Mutating a minibinder against a bacterial DUF3850 protein

The target is a bacterial DUF3850 domain-containing protein.

Target sequence: MGKIRELAEKVGKWLDSWLFFGIAEEEDAKTHYIKCEKEFYQDVEEGYKPFEVRKNDRDYRAGDDIVLREYDKDLGVLTGREQRVNIIYFLDKYPGIEPGYCILGIEPY

Starting binder sequence: GLEDMTSEELVNLVAALGQAARDDLKAFVKANPGNRNAIARASHRFKKTIEALKRMLPLIVARDEAQ

Backbone model:
């Protein structure tokens, strides 16, 4: 085992410890799996649609992740493509937002 | 430049940058108590920084082993 490889592995594990045992208030963050119609899926992937508008039946919170599962509504099937994004902004109590709905600001990894 | 740094120096730089990013996030959280949206955005950006730093490590190892 090379000395540099051992050092890099140590540093890598140390960096990983900050990803999974966080230093912020997100230790109870959840991952939500939701369908996303193909055209919106593409727009999110390209950065054109940095938000989601959803009924908040899943207790979405800033800090949670969303896995968007691409859905072809014409064929009625999931395409197999997925992308993970983070909720970096949550808003649900604001004029014009229907009660029970929320706006989720999202950013890719 | 980076091409003049030893492999050990580059790995230590990655670690130092990771520590600096962590310290910046901790300071930000302390300065913005209760602002869940701001903290979530800062935490997300921190995670992306850490992932980018982690991706440097195998490149440094590959460079070292090619010499």
């Amino acid at each position: 085992m090379g000395k540099i490889r051992e050092l890099a592995e140590k540093v890598g594990k140390w960096l990983d410890s900050w990803l999974f045992f966080g230093i912020a208030e997100e230790e109870d963050a959840k991952t939500h799996y939701i369908k996303c119609e193909k055209e919106f899926y593409q727009d999110v992937e390209e950065g054109y649609k940095p938000f989601e508008v959803r009924k908040n039946d899943r207790d979405y919170r800033a800090g949670d992740d969303i896995v968007l599962r691409e859905y072809d509504k014409d064929l009625g099937v999931l395409t197999g493509r997925e992308q993970r994004v983070n909720i970096i902004y949550f808003l649900d109590k604001y004029p014009g937002i229907e009660p029970g709905y929320c706006i989720l600001g999202i950013e890719p990894y | 430049g980076l091409e003049d740094m030893t492999s050990e120096e580059l790995v230590n730089l990655v670690a130092a940058l990771g520590q600096a990013a962590r310290d910046d996030l901790k300071a930000f959280v302390k300065a913005n108590p209760g602002n869940r949206n701001a903290i979530a955005r800062a935490s997300h950006r921190f995670k992306k920084t850490i992932e980018a730093l982690k991706r440097m490590l195998p490149l440094i190892v590959a460079r070292d082993e090619a010499q």

All structures and effects described here come from comparing computed models of the complex, and none has been measured.

The first candidate carries D64E, in the binder's second helix, where Asp64 rests against the target's Ile4. In predicted binding, the variant is essentially unchanged. Glu64 reaches the same isoleucine, so the extra methylene seems to add little. Elsewhere, a salt bridge from binder Arg45 to target Glu107 disappears at no evident cost. The starting design remains the baseline.

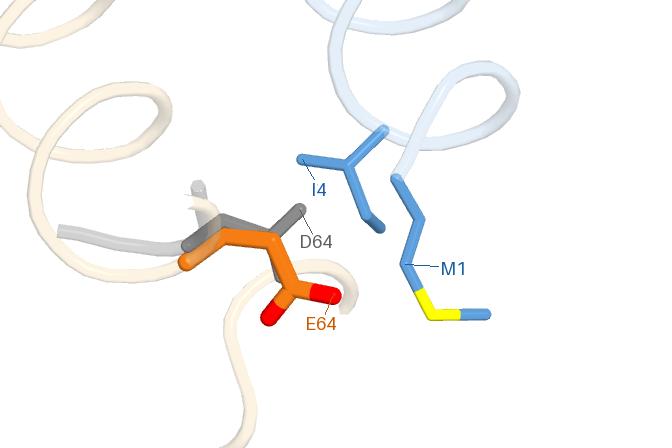
D64E beside target Met1 and Ile4, with the old side chain in gray, the new one in orange and target residues in blue. Dashes in these pictures mark polar contacts in a single prediction; the text follows the consensus of the predictions, so the two can differ.

R22K alters the first helix, where the binder's Arg22 lies against target Trp18. With this mutation in place, the baseline is expected to be roughly matched as a binder. Lys22 keeps the tryptophan contact and adds target Ile23, while binder Ile50 also meets Trp18. Either long, basic side chain apparently serves here, and the mutation is not kept.

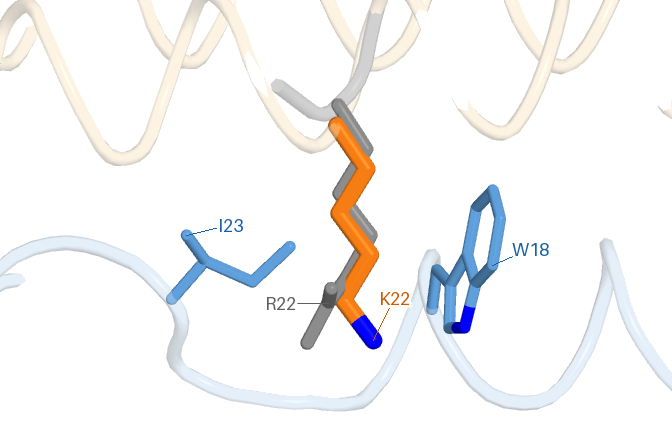
R22K with target Trp18 and Ile23.

E51I replaces a glutamate in the second helix that leans on target Leu19. As a result, predicted affinity increases. Ile51 touches both Leu19 and Tyr109 of the target, and a branched hydrocarbon probably suits their nonpolar surfaces better than a carboxylate, which prefers to stay hydrated. The gain comes even though the bridge from binder Arg45 to target Glu107 is again lost. This candidate becomes the baseline.

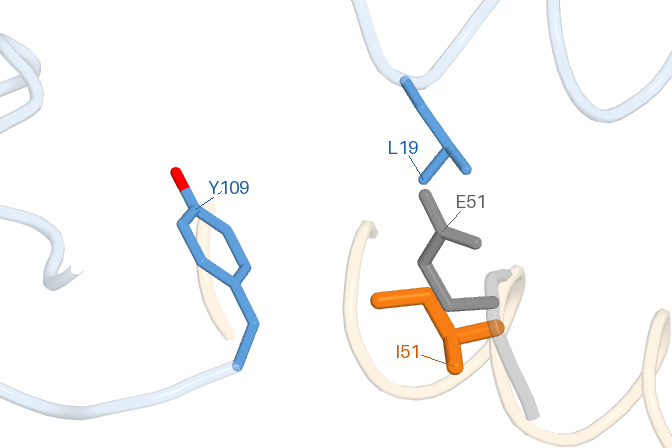
E51I with target Leu19 and Tyr109.

F28V shrinks a residue of the first helix that makes no lasting contact with the target. Against the baseline, the variant wins on modelled affinity. Val28 also stays clear of the target, although its neighbor Val29 now meets target Glu25. The smaller side chain may let the binder settle differently, but the contacts do not establish a cause. F28V joins E51I in the baseline.

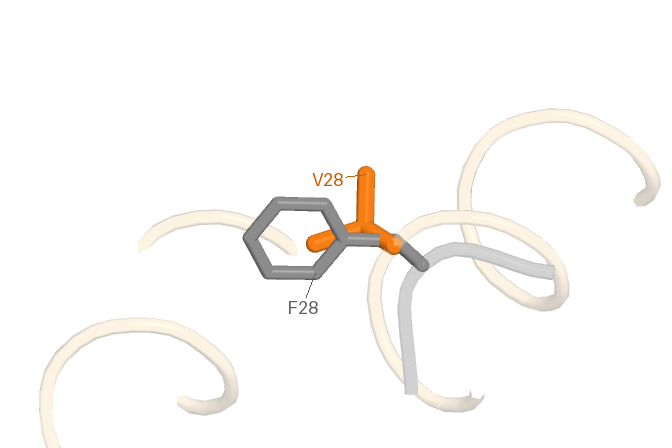
F28V, with no target residue near enough to be drawn.

In the second helix, A40N enlarges an alanine that sits against target Ala62 and Ile88. The variant's predicted binding is severely impaired. Asn40 retains Ala62, touches Gly63, and forms hydrogen bonds to Asn86 and the backbone of Ile87, but loses Ile88. A methyl group probably fits this spot closely, and the new hydrogen bonds may not repay the cost of crowding it and stripping water from an amide. Ala40 stays.

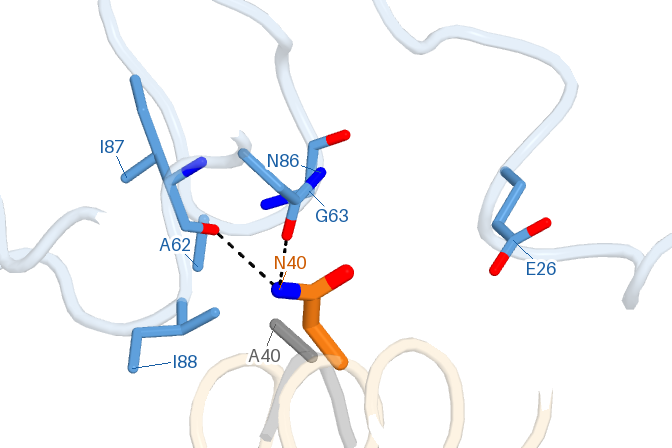
A40N among target Ala62, Gly63, Asn86, Ile87 and Ile88.

N37L lies one helical turn away, where the binder's Asn37 contacts target Tyr89 and hydrogen-bonds to the backbone of Phe90. If it is adopted, the baseline is predicted to be the better binder by a wide margin. Leu37 only grazes target Ala62. Binder Ala40 also loses target Ile88, though binder His44 gains a hydrogen bond to Glu107. Leucine is close to asparagine in size but cannot hydrogen-bond through its side chain, so a likely explanation is the loss of a polar anchor on the target's strand. Asn37 is retained.

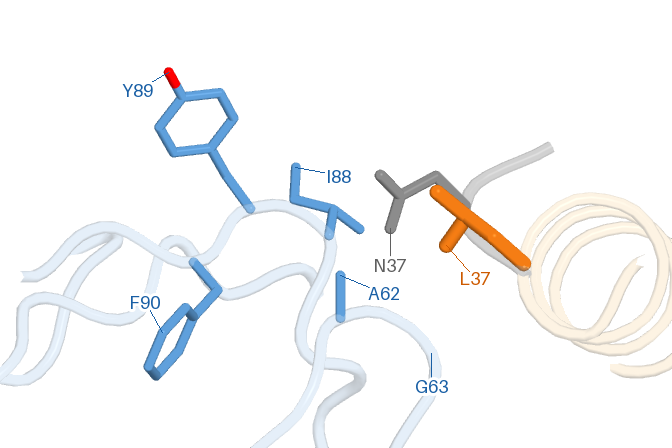
N37L with target Ala62, Ile88, Tyr89 and Phe90.

K54R exchanges one positive residue for another in the second helix, where Lys54 lies against target Leu15 and Asp16 and forms a salt bridge with the latter. With this mutation, computed affinity holds about level. Arg54 preserves the bridge and trades Leu15 for Gly12. The broader guanidinium group seems to offer no advantage, and the baseline keeps its lysine.

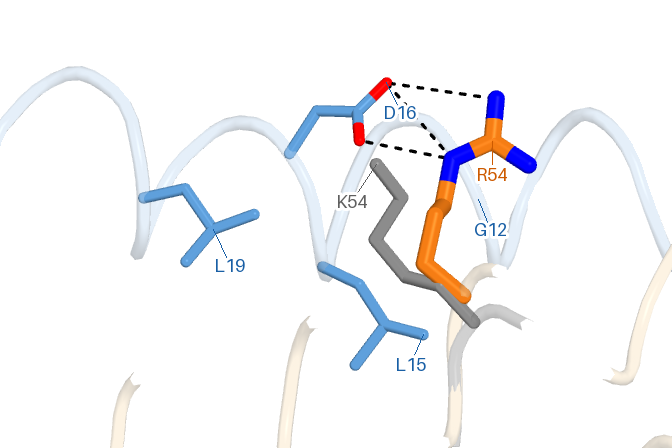
K54R with target Gly12, Leu15 and Asp16.

Near the binder's C-terminus, E65D shortens a glutamate that pairs with target Arg5. Against the baseline, the variant effectively ties on predicted affinity. Asp65 makes the same salt bridge, perhaps because the flexible arginine can accommodate a shorter partner. The mutation is set aside.

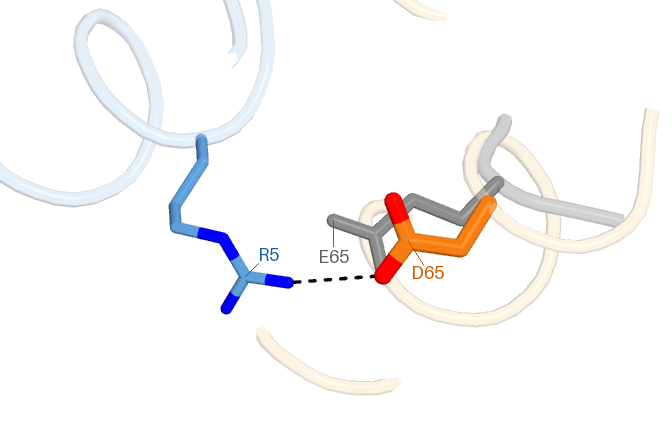
E65D with target Arg5.

A15Y puts an aromatic ring in the first helix, where the binder's Ala15 touches target Val11. In the models, the variant's binding is impaired. Tyr15 keeps Val11 and also reaches target Trp14, so the list of contacts does not itself account for the decline. The ring may be too bulky for the helix to sit comfortably against the target. The alanine remains.

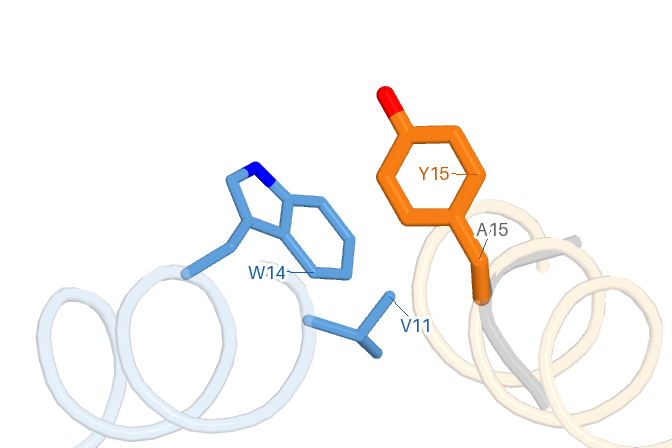
A15Y with target Val11 and Trp14.

E65H returns to the binder glutamate that pairs with target Arg5, this time removing its negative charge. Should the mutation go ahead, the baseline is expected to be about equalled as a binder. His65 gives up the salt bridge and rests on target Met1. Since glutamate, aspartate and histidine all fare alike, this ion pair probably contributes little. The baseline is unchanged.

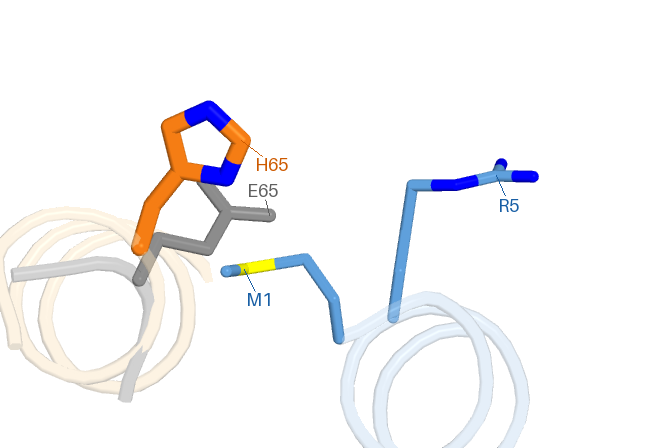
E65H with target Met1 and Arg5.

K47L falls in the middle of the second helix. In the baseline, Lys47 runs along target Leu19 and Tyr109 and forms a salt bridge with Glu26. As a result of the mutation, predicted affinity decreases sharply. Leu47 keeps the nonpolar contacts but cannot make the bridge. Binder Ile39 also loses target Glu25, while binder His44 gains a hydrogen bond to Asn86. Lysine appears to do two jobs here, packing with its hydrocarbon stem and holding the target's loop with its charged tip, and leucine can do only the first. Lys47 stays.

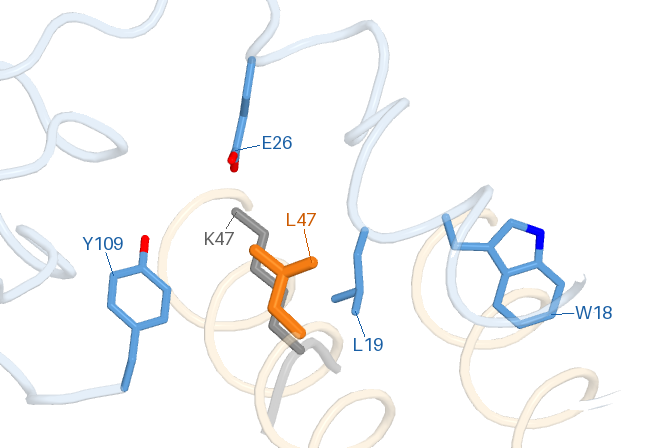
K47L with target Trp18, Leu19, Glu26 and Tyr109.

K54E reverses the charge of the binder lysine that touches target Leu15 and pairs with Asp16. Set against the baseline, the variant roughly ties on computed affinity. Glu54 still touches Leu15 and makes a hydrogen bond to the backbone of Asp16, although two negative charges now lie close together. Binder Ile39 gains target Glu26, and binder His44 bonds to Asn86. These gains could offset a loss, but the similar results for lysine, arginine and glutamate suggest that charge matters little here. The mutation is not carried forward.

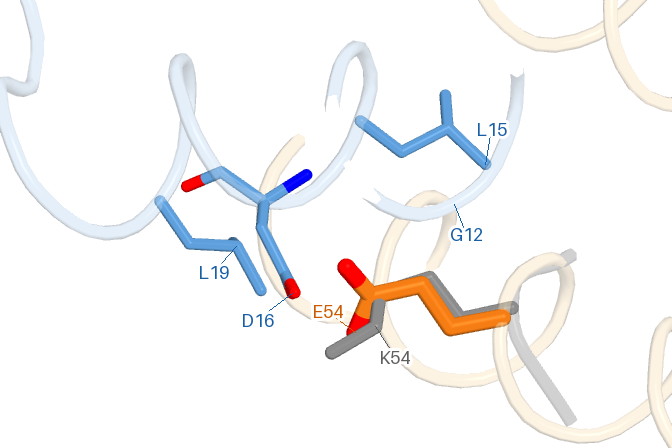
K54E with target Gly12, Leu15 and Asp16.

S7N changes a small polar residue early in the first helix, next to target Ile4. Predicted binding for this variant is about the same as before. Asn7 touches the same isoleucine, which has no side-chain hydrogen-bonding group to favor an amide over a hydroxyl. The baseline keeps Ser7.

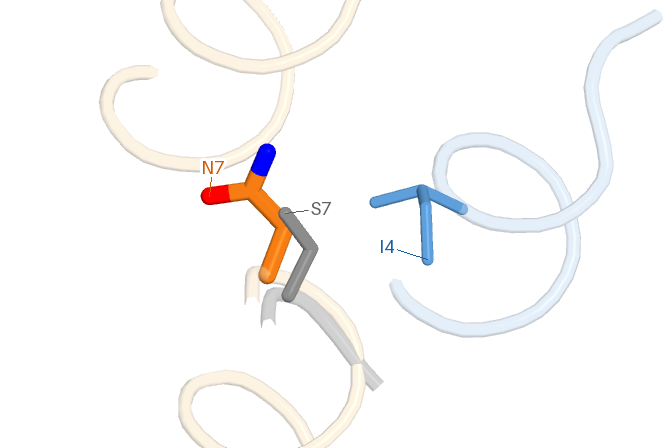
S7N with target Ile4.

Further along that helix, Q19N shortens a glutamine that lies against target Trp14. If it is made, the baseline is predicted to be more or less matched. Asn19 maintains the tryptophan contact, so the shorter amide apparently has enough reach. Binder Ile39 picks up target Glu26 and binder His44 bonds to the backbone of Glu107, with no net benefit apparent. Gln19 remains.

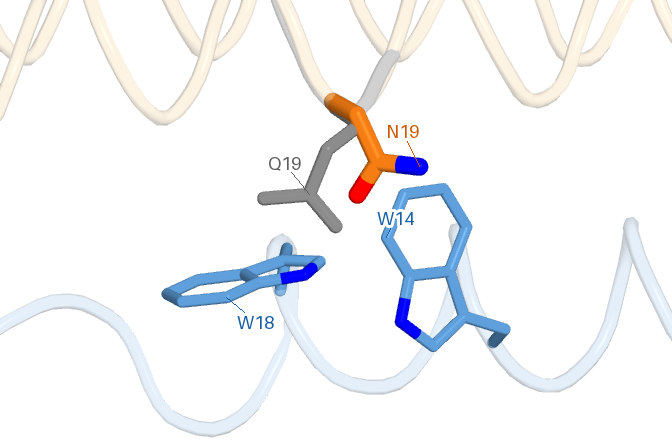
Q19N with target Trp14 and Trp18.

N12Y enlarges a residue of the first helix that only brushes target Leu7. Following this mutation, modelled affinity holds roughly steady. Tyr12 finds no consistent partner on the target. The position probably lies outside the tightly fitted surface, which would explain why a ring is tolerated here but not at binder position 15. The mutation is not adopted.

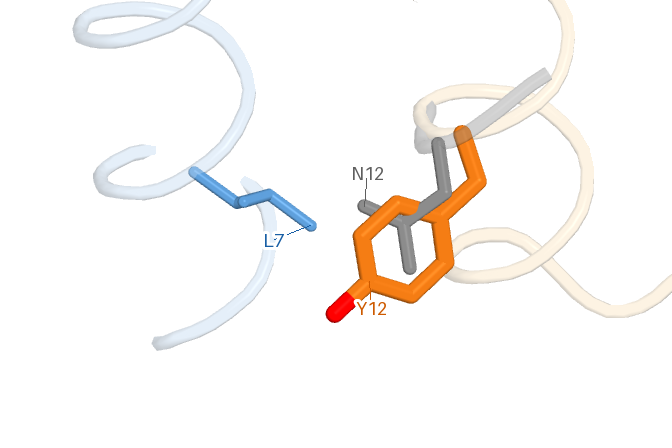
N12Y with target Leu7.

D64E is now tried on the baseline containing E51I and F28V, in which Asp64 still contacts target Ile4. Against that baseline, the variant comes out about even on predicted affinity. Glu64 again rests on Ile4, reinforcing the impression that the length of this acidic side chain is unimportant. Asp64 is kept.

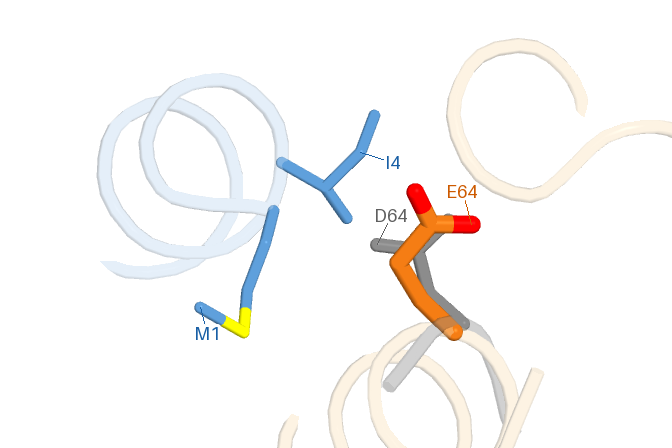
D64E with target Met1 and Ile4.

A42K introduces a long, positive side chain in the second helix, at an alanine with no persistent target contact. In predicted binding, the variant is improved. Lys42 has no stable partner on the target either, but the contacts around the target's loop rearrange. Binder Arg22 gains a salt bridge to Glu25, binder Val29 moves from Glu25 to Ala24, and binder Arg36 meets Ile23. Meanwhile, binder Ile39 loses Glu25 and binder Ser43 loses its hydrogen bond to Glu26. The added charge may favor a different arrangement of this acidic loop, though any such effect is indirect. A42K is carried forward.

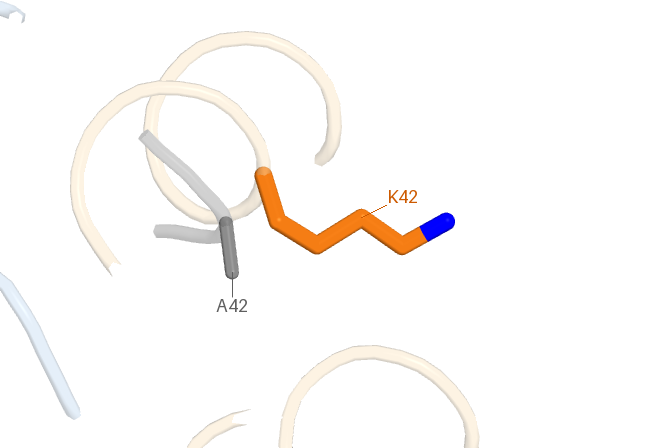
A42K, with no target residue close enough to appear.

The best design overall combines E51I, F28V and A42K. It is predicted to bind far better than the starting design, and its interface is modelled with confidence.

Final binder sequence: GLEDMTSEELVNLVAALGQAARDDLKAVVKANPGNRNAIARKSHRFKKTIIALKRMLPLIVARDEAQ

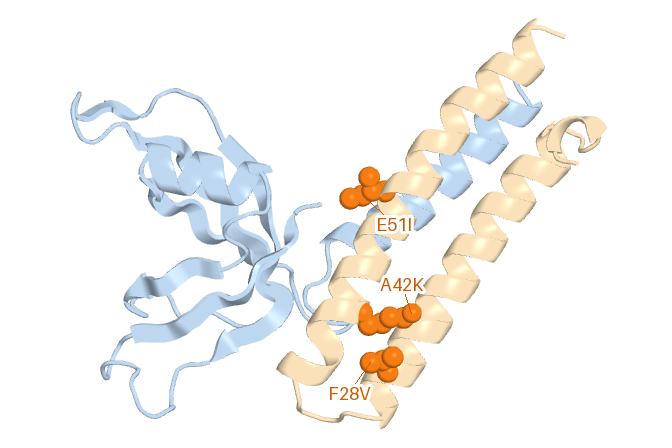
The final complex, with the target in pale blue, the binder in pale orange and the side chains that differ from the start as orange spheres.

For this target, the predictions favor a binder whose second helix combines close nonpolar packing with well-placed polar groups. Binder position 37 favors asparagine, which bonds to the backbone of target Phe90, and position 40 favors a small side chain against Ala62 and Ile88. Position 47 favors lysine, whose stem lies on target Leu19 and whose tip engages the adjoining loop, in the final model through the backbone of Phe21 and Gly22. Position 51 favors a hydrophobic residue against Leu19 and Tyr109. Valine at 28 and lysine at 42 also help in the models without steadily touching the target.

Other binder residues fill out the modelled interface but were never mutated, so their importance is untested. His44 sits among target Asn86, Ile88, Glu107 and Tyr109, while Val11, Phe46, Ile50 and Leu57 cover nonpolar surface that includes target Val11, Leu15 and Trp18.

The predictions argue against bulk at binder positions 15 and 40, and against replacing the polar side chains at 37 and 47 with leucine, which removes their hydrogen bonds or charge. They are largely indifferent to the substitutions tried at 7, 12, 19, 22, 54, 64 and 65, even those that break salt bridges to target Arg5 or Asp16. What they favor is preserving the fit and polar anchors along binder positions 37 to 47, with a nonpolar side chain at 51.